The target is an XRE family DNA-binding transcriptional regulator from Paenibacillaceae, or possibly one domain of it.

Target sequence: MLIWMLRSLMADRGIWSGAELARLLEERAGYRLSAPSISALLTQQPRQMKADTLDALCTALDCTPGELWRHTPRGQAEGA

Starting antibody Fv, numbered sequentially along each chain: VH: QVQLQQSDAELVKPGASVKISCKASGYRFTFIIMHWVKQKPEQGLEWIGYINIGNGDTKYNEKFKGKATLTADKSSSTAYMQLNSLTSEDSAVYFCKMGSSPYWGQGTTLTVSS VL: DIVMTQSQKFMSTSLGNRVSVTCKASQNIGYGVAWFQQKPGQSPKTLIYSAFILYSGVPDRFTGSGSGTDFTLTINNVQSEDLAEYFCQQYLRPPLTFGGGTKLEIK

In silico complex, binder last:
Amino acid sequence: MLIWMLRSLMADRGIWSGAELARLLEERAGYRLSAPSISALLTQQPRQMKADTLDALCTALDCTPGELWRHTPRGQAEGA
Amino acid sequence: QVQLQQSDAELVKPGASVKISCKASGYRFTFIIMHWVKQKPEQGLEWIGYINIGNGDTKYNEKFKGKATLTADKSSSTAYMQLNSLTSEDSAVYFCKMGSSPYWGQGTTLTVSS
Amino acid sequence: DIVMTQSQKFMSTSLGNRVSVTCKASQNIGYGVAWFQQKPGQSPKTLIYSAFILYSGVPDRFTGSGSGTDFTLTINNVQSEDLAEYFCQQYLRPPLTFGGGTKLEIK
Repeated sequence: MLIWMLRSLMADRGIWSGAELARLLEERAGYRLSAPSISALLTQQPRQMKADTLDALCTALDCTPGELWRHTPRGQAEGA
Repeated sequence: QVQLQQSDAELVKPGASVKISCKASGYRFTFIIMHWVKQKPEQGLEWIGYINIGNGDTKYNEKFKGKATLTADKSSSTAYMQLNSLTSEDSAVYFCKMGSSPYWGQGTTLTVSS
Repeated sequence: DIVMTQSQKFMSTSLGNRVSVTCKASQNIGYGVAWFQQKPGQSPKTLIYSAFILYSGVPDRFTGSGSGTDFTLTINNVQSEDLAEYFCQQYLRPPLTFGGGTKLEIK
């Protein structure tokens, strides 16, 4: 099971809005996402994403892909 | 491993100011968000605000604006909280806490007594 | 401000039992809840973040569940060292706010 950790990572870094995330993506990764794309990332777990988007998010948030997409073995992490 | 060391307990008179420190070690550099939390005996926890140690950005609970001033010294990895115009209502244990990590400081007890 | 309500102020149980501590948010906060434990005379420890994710070193008898507005911390096989006060906290939107706490007593 993959768990989307974006909002938790943002909160840990004092980032509270899509506008703040968008600014950080541009400033740190040179990467632009539309406001609707940012909103989707904040409100939903993505079913797919481009490698460039994953790279830009990790760069902007100073995190690893595994911190952003937490992998939890089924049955084991939920109460095993 | 992250470690948070707070300054010693303070006994102060009403109307005074106090400055409590929280030194962080063993952390990643880029995003050091240090929260401050107030706990009174038999009462709940109140979030005071945070400071980003790296760039000095702050956010305050409106309840504590004017009461608390958050600063940081990036070179020593130390966050500070100054409490002004102290009254008996400010007597509490004050904790620093790093971001969403599990690490809390040991607490600093403030006693405001005439 | 988002109000976090823990309706149970006190709970009493016996060793080995299962207990559940509940927390309700005044508005939808997704998974933006942390749970922490404070033993008498000690600093708090954060047990759970994102409603259900345990920090490393937290016993797996602790589980978290819920999303949106209703959240639960469950302690299976309660041990004597679980004597503590348990708080929920929302961290989705400033100001960050805490539940009023639930004191767990062990007979």

All structures and binding effects here are inferred by computation, not observed in experiments.

For VH Thr30Tyr, VH Ile33Ala and VL Leu92Gln, the predicted binding is weaker than in the starting sequence. In that parent, VH Thr30 hydrogen-bonds to target Asp62, while VH Ile33 and VL Leu92 rest against target Arg13 and Arg7, respectively. The variant has no reliable placement, so lost packing is only a possible cause.

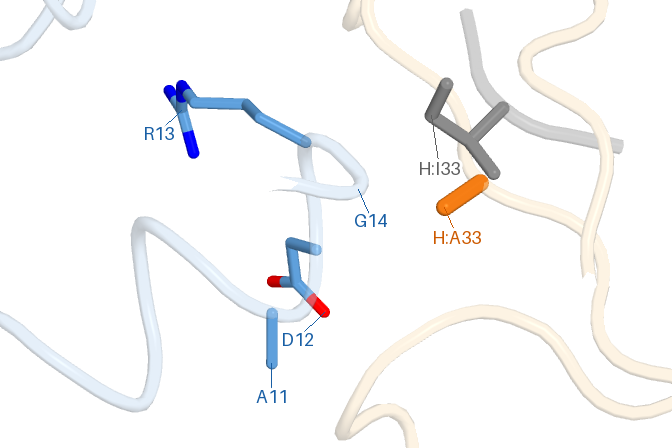
VH Ile33Ala near target Asp12 and Arg13, with the old side chain gray, the new one orange and target residues blue. Only one of the repeated predictions is pictured each time, with dashes for its possible hydrogen bonds; the description keeps to bonds found in a majority of the models.

On VH Phe31Tyr, VH Ser100Val and VL Pro94Tyr, the prediction is that binding suffers badly. The parent's VH Phe31 lies among target Arg13, Arg28, Leu61 and Asp62, VH Ser100 meets target Asp12, and VL Pro94 meets target Trp16. Every mutation adds bulk, but without a dependable model, crowding remains a guess.

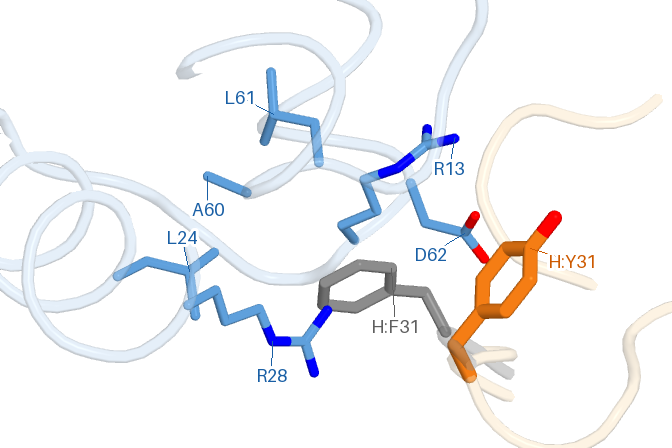
VH Phe31Tyr, overlaid on the parent pose, near target Arg13, Arg28, Leu61 and Asp62.

As computed, VH Phe31Met appears neutral. Methionine only grazes target Arg13 and Arg28, and VH Thr30 stops packing against target Asp62. The ring in CDR-H1 thus seems to contribute less than its contacts suggest. The parent sequence stays.

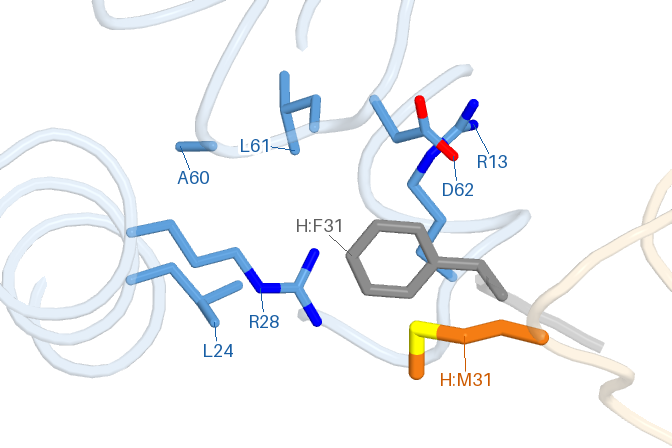
VH Phe31Met near target Arg13, Arg28, Leu61 and Asp62.

Modeling suggests that VL Phe52Trp, Leu92Phe and Pro94Phe greatly loosen binding relative to the parent sequence. The original residues sit against target Ile3, Arg7 and Trp16, respectively. Larger aromatics may not fit, though the variant cannot be placed well enough to tell which, if any, clashes.

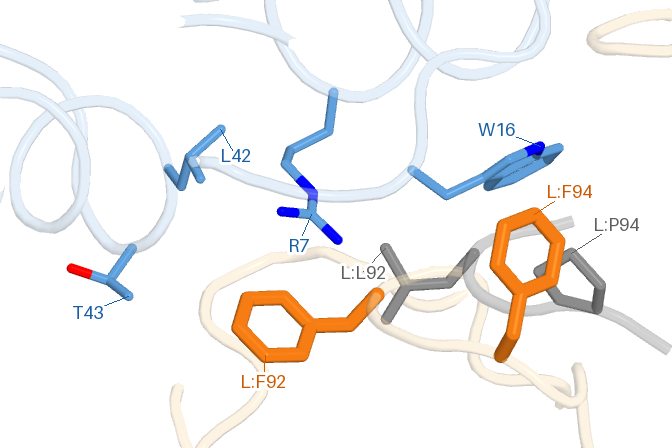
VL Leu92Phe and Pro94Phe near target Arg7 and Trp16.

With VH Arg28Tyr, Ile33His and Tyr50Trp, predicted binding is much weaker. Removing VH Arg28 sacrifices a salt bridge to target Glu67, and histidine puts a polar ring where isoleucine met target Arg13. Tryptophan lacks the hydroxyl of VH Tyr50, which hydrogen-bonds to target Trp16 and the Gly14 backbone. No trustworthy pose separates these effects.

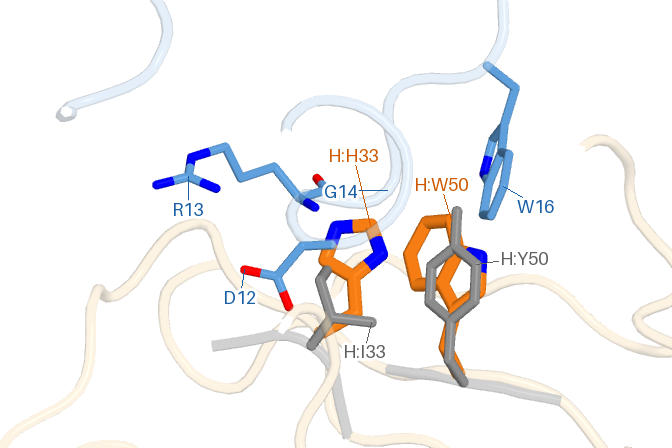
VH Ile33His and Tyr50Trp, overlaid on the parent pose, near target Arg13, Gly14 and Trp16.

VH Arg28Lys, Phe31Gln and Gly99Lys together seem binding-neutral in the prediction. The pose moves, VH Lys28 and Gln31 make no lasting contact, and VH Thr30 releases target Asp62. Meanwhile, VH Lys99 in CDR-H3 forms a salt bridge with target Asp12, and VL gains packing against target Ile3 and Met5. Gains may offset losses, and the parent sequence is kept.

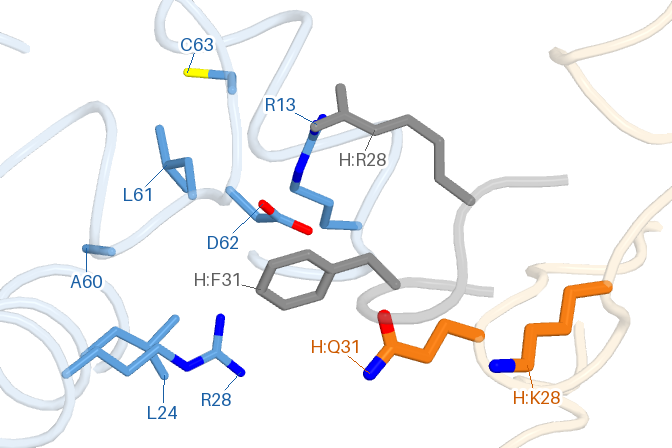
VH Phe31Gln and Arg28Lys near target Arg13, Arg28 and Asp62.

By calculation, VH Ile33Phe, VH Lys59Phe and VL Tyr49Phe appear to compromise binding severely. The VH mutations put rigid rings where aliphatic chains met target Arg13 and Trp16. The VL framework mutation removes the hydroxyl that can hydrogen-bond to target Arg70. The variant's pose is too uncertain to single out a cause.

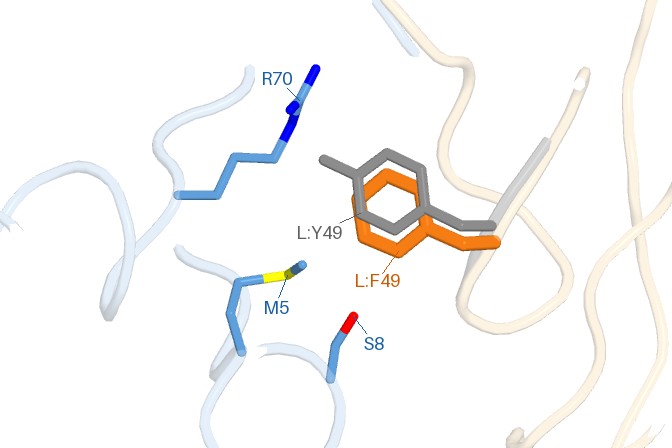
VL Tyr49Phe, overlaid on the parent pose, near target Met5 and Arg70.

The modeled complex suggests that VL Pro94Leu tightens binding. This CDR-L3 position lies against target Trp16 before and after, and leucine plausibly covers the indole better. VL Tyr31 also gains contact with target Ile3, although VH Lys59 and VL Leu96 leave target Trp16 and VH Ser100 leaves target Asp12. This variant becomes the parent sequence.

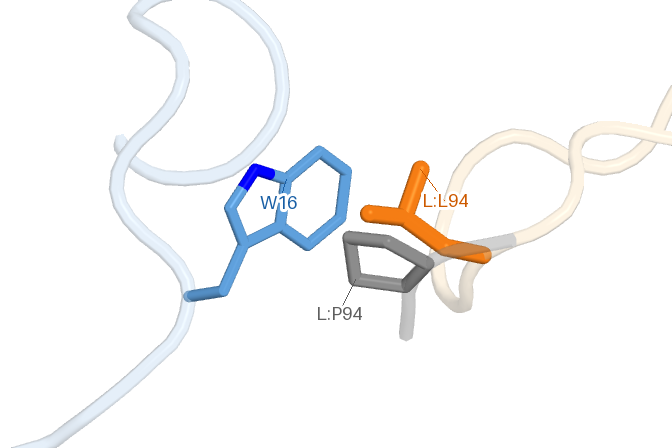
VL Pro94Leu beside target Trp16.

For VH Gly99Leu, predicted binding is essentially unchanged. Glycine only brushed target Asp12, whereas leucine rests on target Ala11. In the shifted pose, VL Ser50 and Tyr91 hydrogen-bond to target Ser8, but CDR-H1 loses packing against target Leu61 and Asp62. This looks like an even trade, and the mutation is dropped.

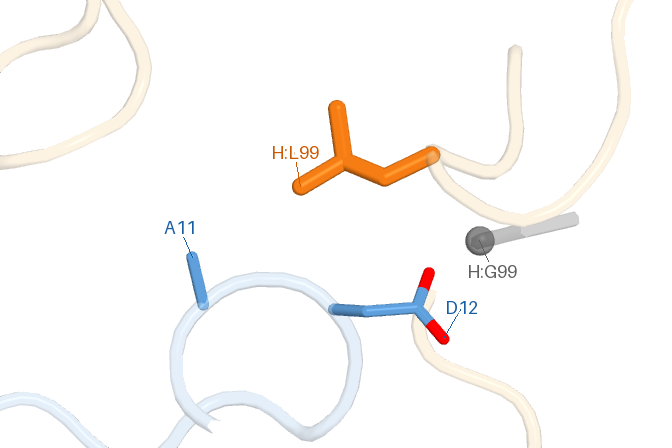
VH Gly99Leu near target Ala11 and Asp12.

On VL Tyr31Asn, the prediction is that binding suffers. The CDR-L1 tyrosine packed against target Ile3 and Ala80 and hydrogen-bonded to the target Ala77 backbone. The shorter asparagine only skims target Ile3 and Trp4, and VH Thr30 loses target Asp62. In this parent, a new bond from VL Ser50 to target Ser8 apparently does not compensate.

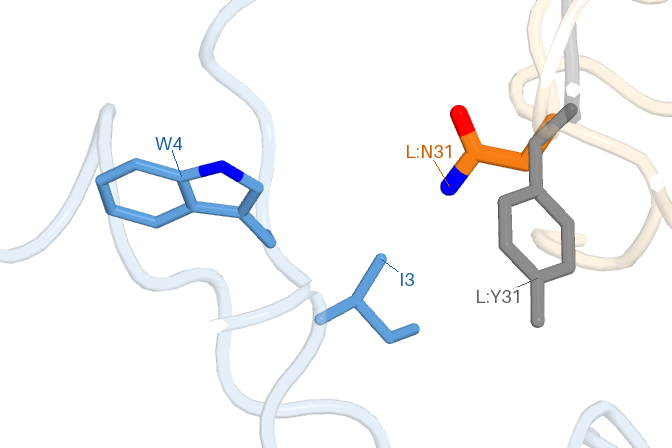
VL Tyr31Asn near target Ile3 and Trp4, with the parent overlaid on the new pose.

As computed, VH Ile33Leu, VL Gly30Leu and VL Tyr31Asn appear to boost binding. VH Leu33 reaches target Asp12 as well as Arg13, and VL Leu30 meets target Thr43 where glycine had no stable contact. The pose shifts, bringing VL Tyr49 to target Met5 and Arg70 and VL Ser50 to target Ser8, while VH Thr30 leaves target Asp62. Since VL Tyr31Asn alone was unfavorable, one or both leucines probably supply the gain. All three mutations enter the parent sequence.

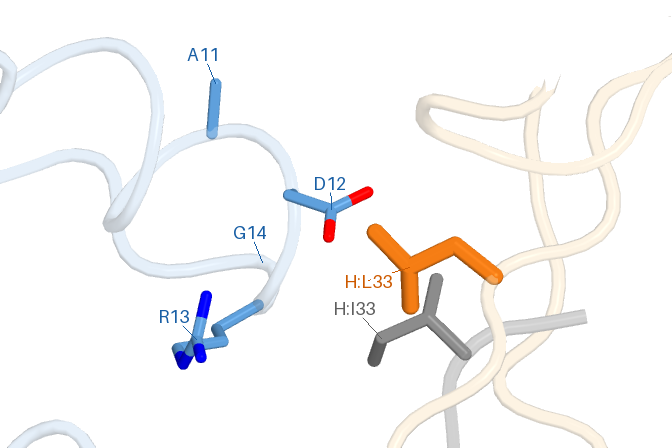
VH Ile33Leu near target Asp12 and Arg13.

Modeling suggests that VH Phe31Tyr, VH Tyr50Arg and VL Leu92Ile sharply loosen binding. The parent residues contact target Arg13, Trp16 and Arg7, respectively. Arginine replaces a hydrogen-bonding ring at target Trp16 with a flexible, charged chain. That could be costly, but no reliable pose emerges and the other mutations may contribute.

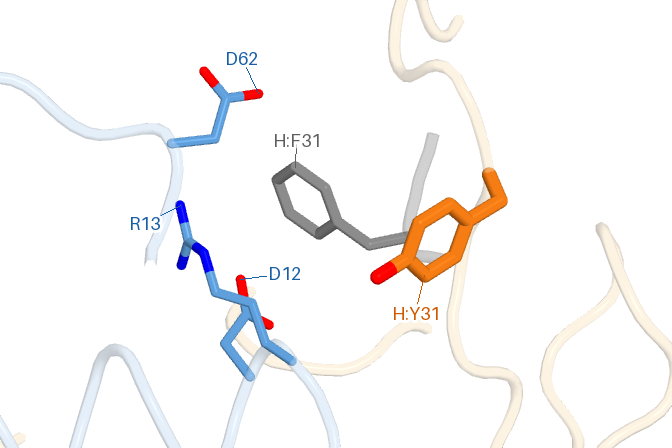
VH Phe31Tyr, overlaid on the parent pose, near target Asp12, Arg13 and Asp62.

With VH Phe31Ile, predicted binding stays about level with the parent sequence. Phenylalanine now touches only target Arg13, and isoleucine makes no persistent contact. As with methionine, the ring seems dispensable. The mutation is not adopted here.

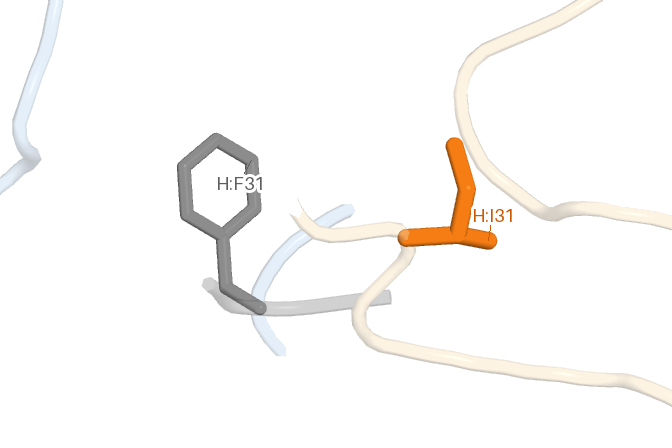
VH Phe31Ile, with the parent overlaid on the new pose and no target residue close enough to draw.

On VL Leu94His, the prediction is that binding suffers greatly. Histidine still lies against target Trp16, so the contacts do not explain the drop. A polar ring may suit this spot less well than a nonpolar aliphatic side chain.

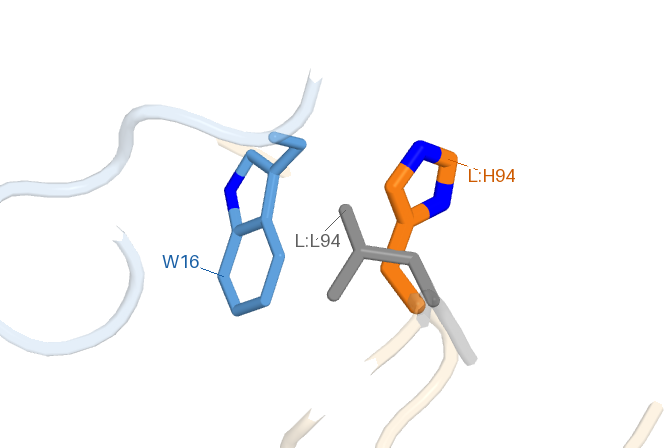
VL Leu94His beside target Trp16.

By calculation, VH Tyr50Leu appears to compromise binding heavily. Leucine keeps this CDR-H2 position against target Trp16 but cannot make tyrosine's hydrogen bond. The hydroxyl, the flat ring or both probably matter, since nonpolar contact alone does not replace them.

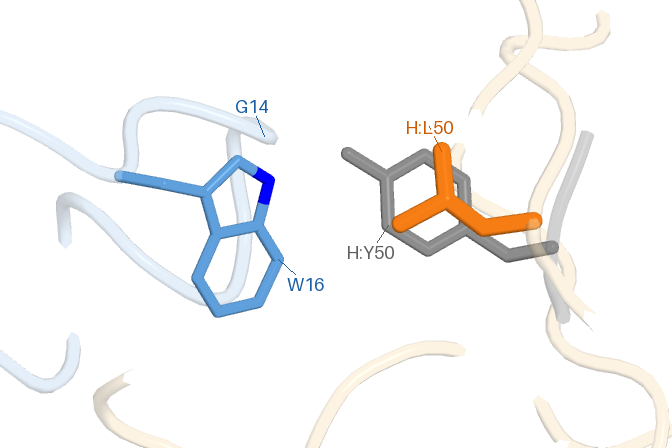
VH Tyr50Leu near target Gly14 and Trp16.

The modeled complex suggests that VH Tyr50Glu, VL Leu92Thr and VL Leu94Val loosen binding substantially. VH Glu50 retains both the hydrogen bond and the packing with target Trp16, and VL Val94 stays against it too. VL Thr92 adds a backbone hydrogen bond to target Arg7, while VH Leu33 loses target Asp12 and VL Tyr49 loses target Met5. The cause is unresolved, but a hydrogen bond at VH position 50 is not enough to rescue this combination.

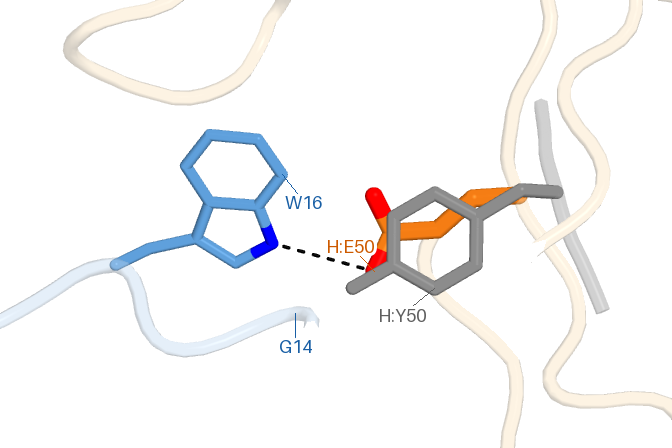
VH Tyr50Glu near target Gly14 and Trp16.

For VH Phe31Ile with VL Gly32Leu, Tyr55Ala and Arg93Gln, predicted binding is improved. VL Leu32 settles against target Arg7 and Ser8, which glycine did not engage, as VL Leu92 gives up target Arg7. VL Gln93 brushes target Trp16, and neither VH Ile31 nor VL Ala55 holds a contact. VH Phe31Ile was neutral alone, so the VL mutations probably matter. The leucine adds the clearest contact, though no variant isolates it. All four mutations join the parent sequence.

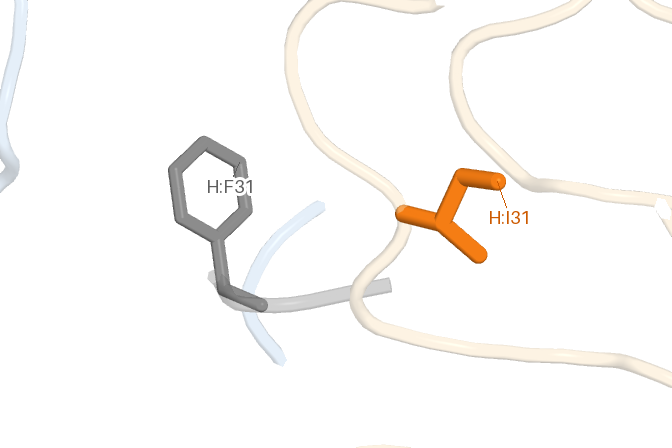
VH Phe31Ile, with the parent overlaid on the new pose and no target residue within drawing range.

VH Ser100Ala seems binding-neutral in the prediction. Alanine loses serine's packing against target Asp12 but keeps the backbone hydrogen bond, suggesting that the side chain matters little. Serine stays.

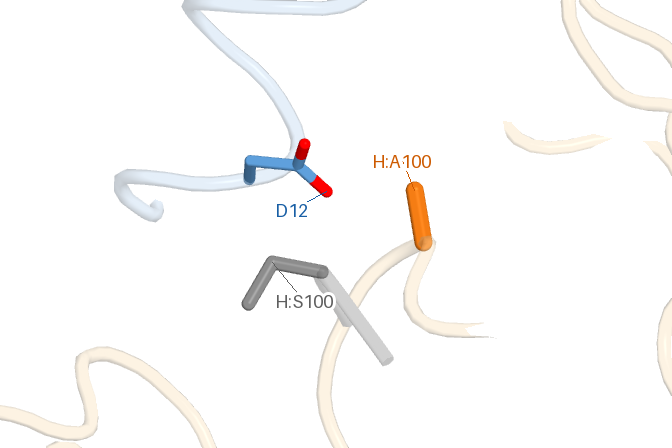
VH Ser100Ala beside target Asp12, with the parent overlaid on the new pose.

The best design carries VH Phe31Ile and Ile33Leu with VL Gly30Leu, Tyr31Asn, Gly32Leu, Tyr55Ala, Arg93Gln and Pro94Leu. It is predicted to bind far better than the starting sequence, with moderate confidence in the modeled interface.

Final sequence: VH: QVQLQQSDAELVKPGASVKISCKASGYRFTIILMHWVKQKPEQGLEWIGYINIGNGDTKYNEKFKGKATLTADKSSSTAYMQLNSLTSEDSAVYFCKMGSSPYWGQGTTLTVSS VL: DIVMTQSQKFMSTSLGNRVSVTCKASQNILNLVAWFQQKPGQSPKTLIYSAFILASGVPDRFTGSGSGTDFTLTINNVQSEDLAEYFCQQYLQLPLTFGGGTKLEIK

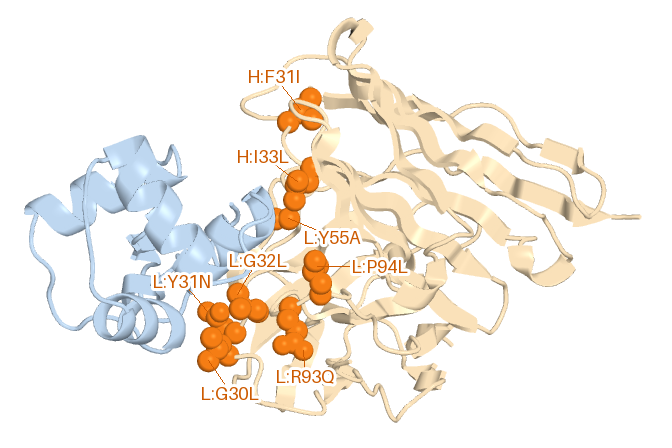
The final complex, with the target pale blue, the binder pale orange and the mutated side chains shown as orange spheres.

The predictions favor enclosing target Trp16, a loop residue, with VH Tyr50 for packing and a hydrogen bond and VL Leu94 and Leu96 for nonpolar cover. Single mutations give VH Tyr50 and VL Leu94 the firmest support.

Along the target helix, the favored design places leucines at VH 33, against Asp12 and Arg13, and at VL 32, against Arg7 and Ser8, though both arrived with other mutations. The hydroxyl-bearing VL Ser50 and Tyr91 hydrogen-bond to target Ser8, and the VH 100 backbone bonds to target Asp12 with either serine or alanine. VL Tyr49, Phe52 and Ile53 supply hydrophobic surface for the patch formed by target Ile3, Met5 and Arg70. VH 31 tolerates methionine or isoleucine, and the early contacts with target Asp62 appear expendable.

The predictions argue against replacing VH Tyr50, placing histidine at VL 94, or shortening VL Tyr31 to asparagine on its own. They also discourage introducing several aromatics at existing contacts at once, since every such variant lost a reliable pose.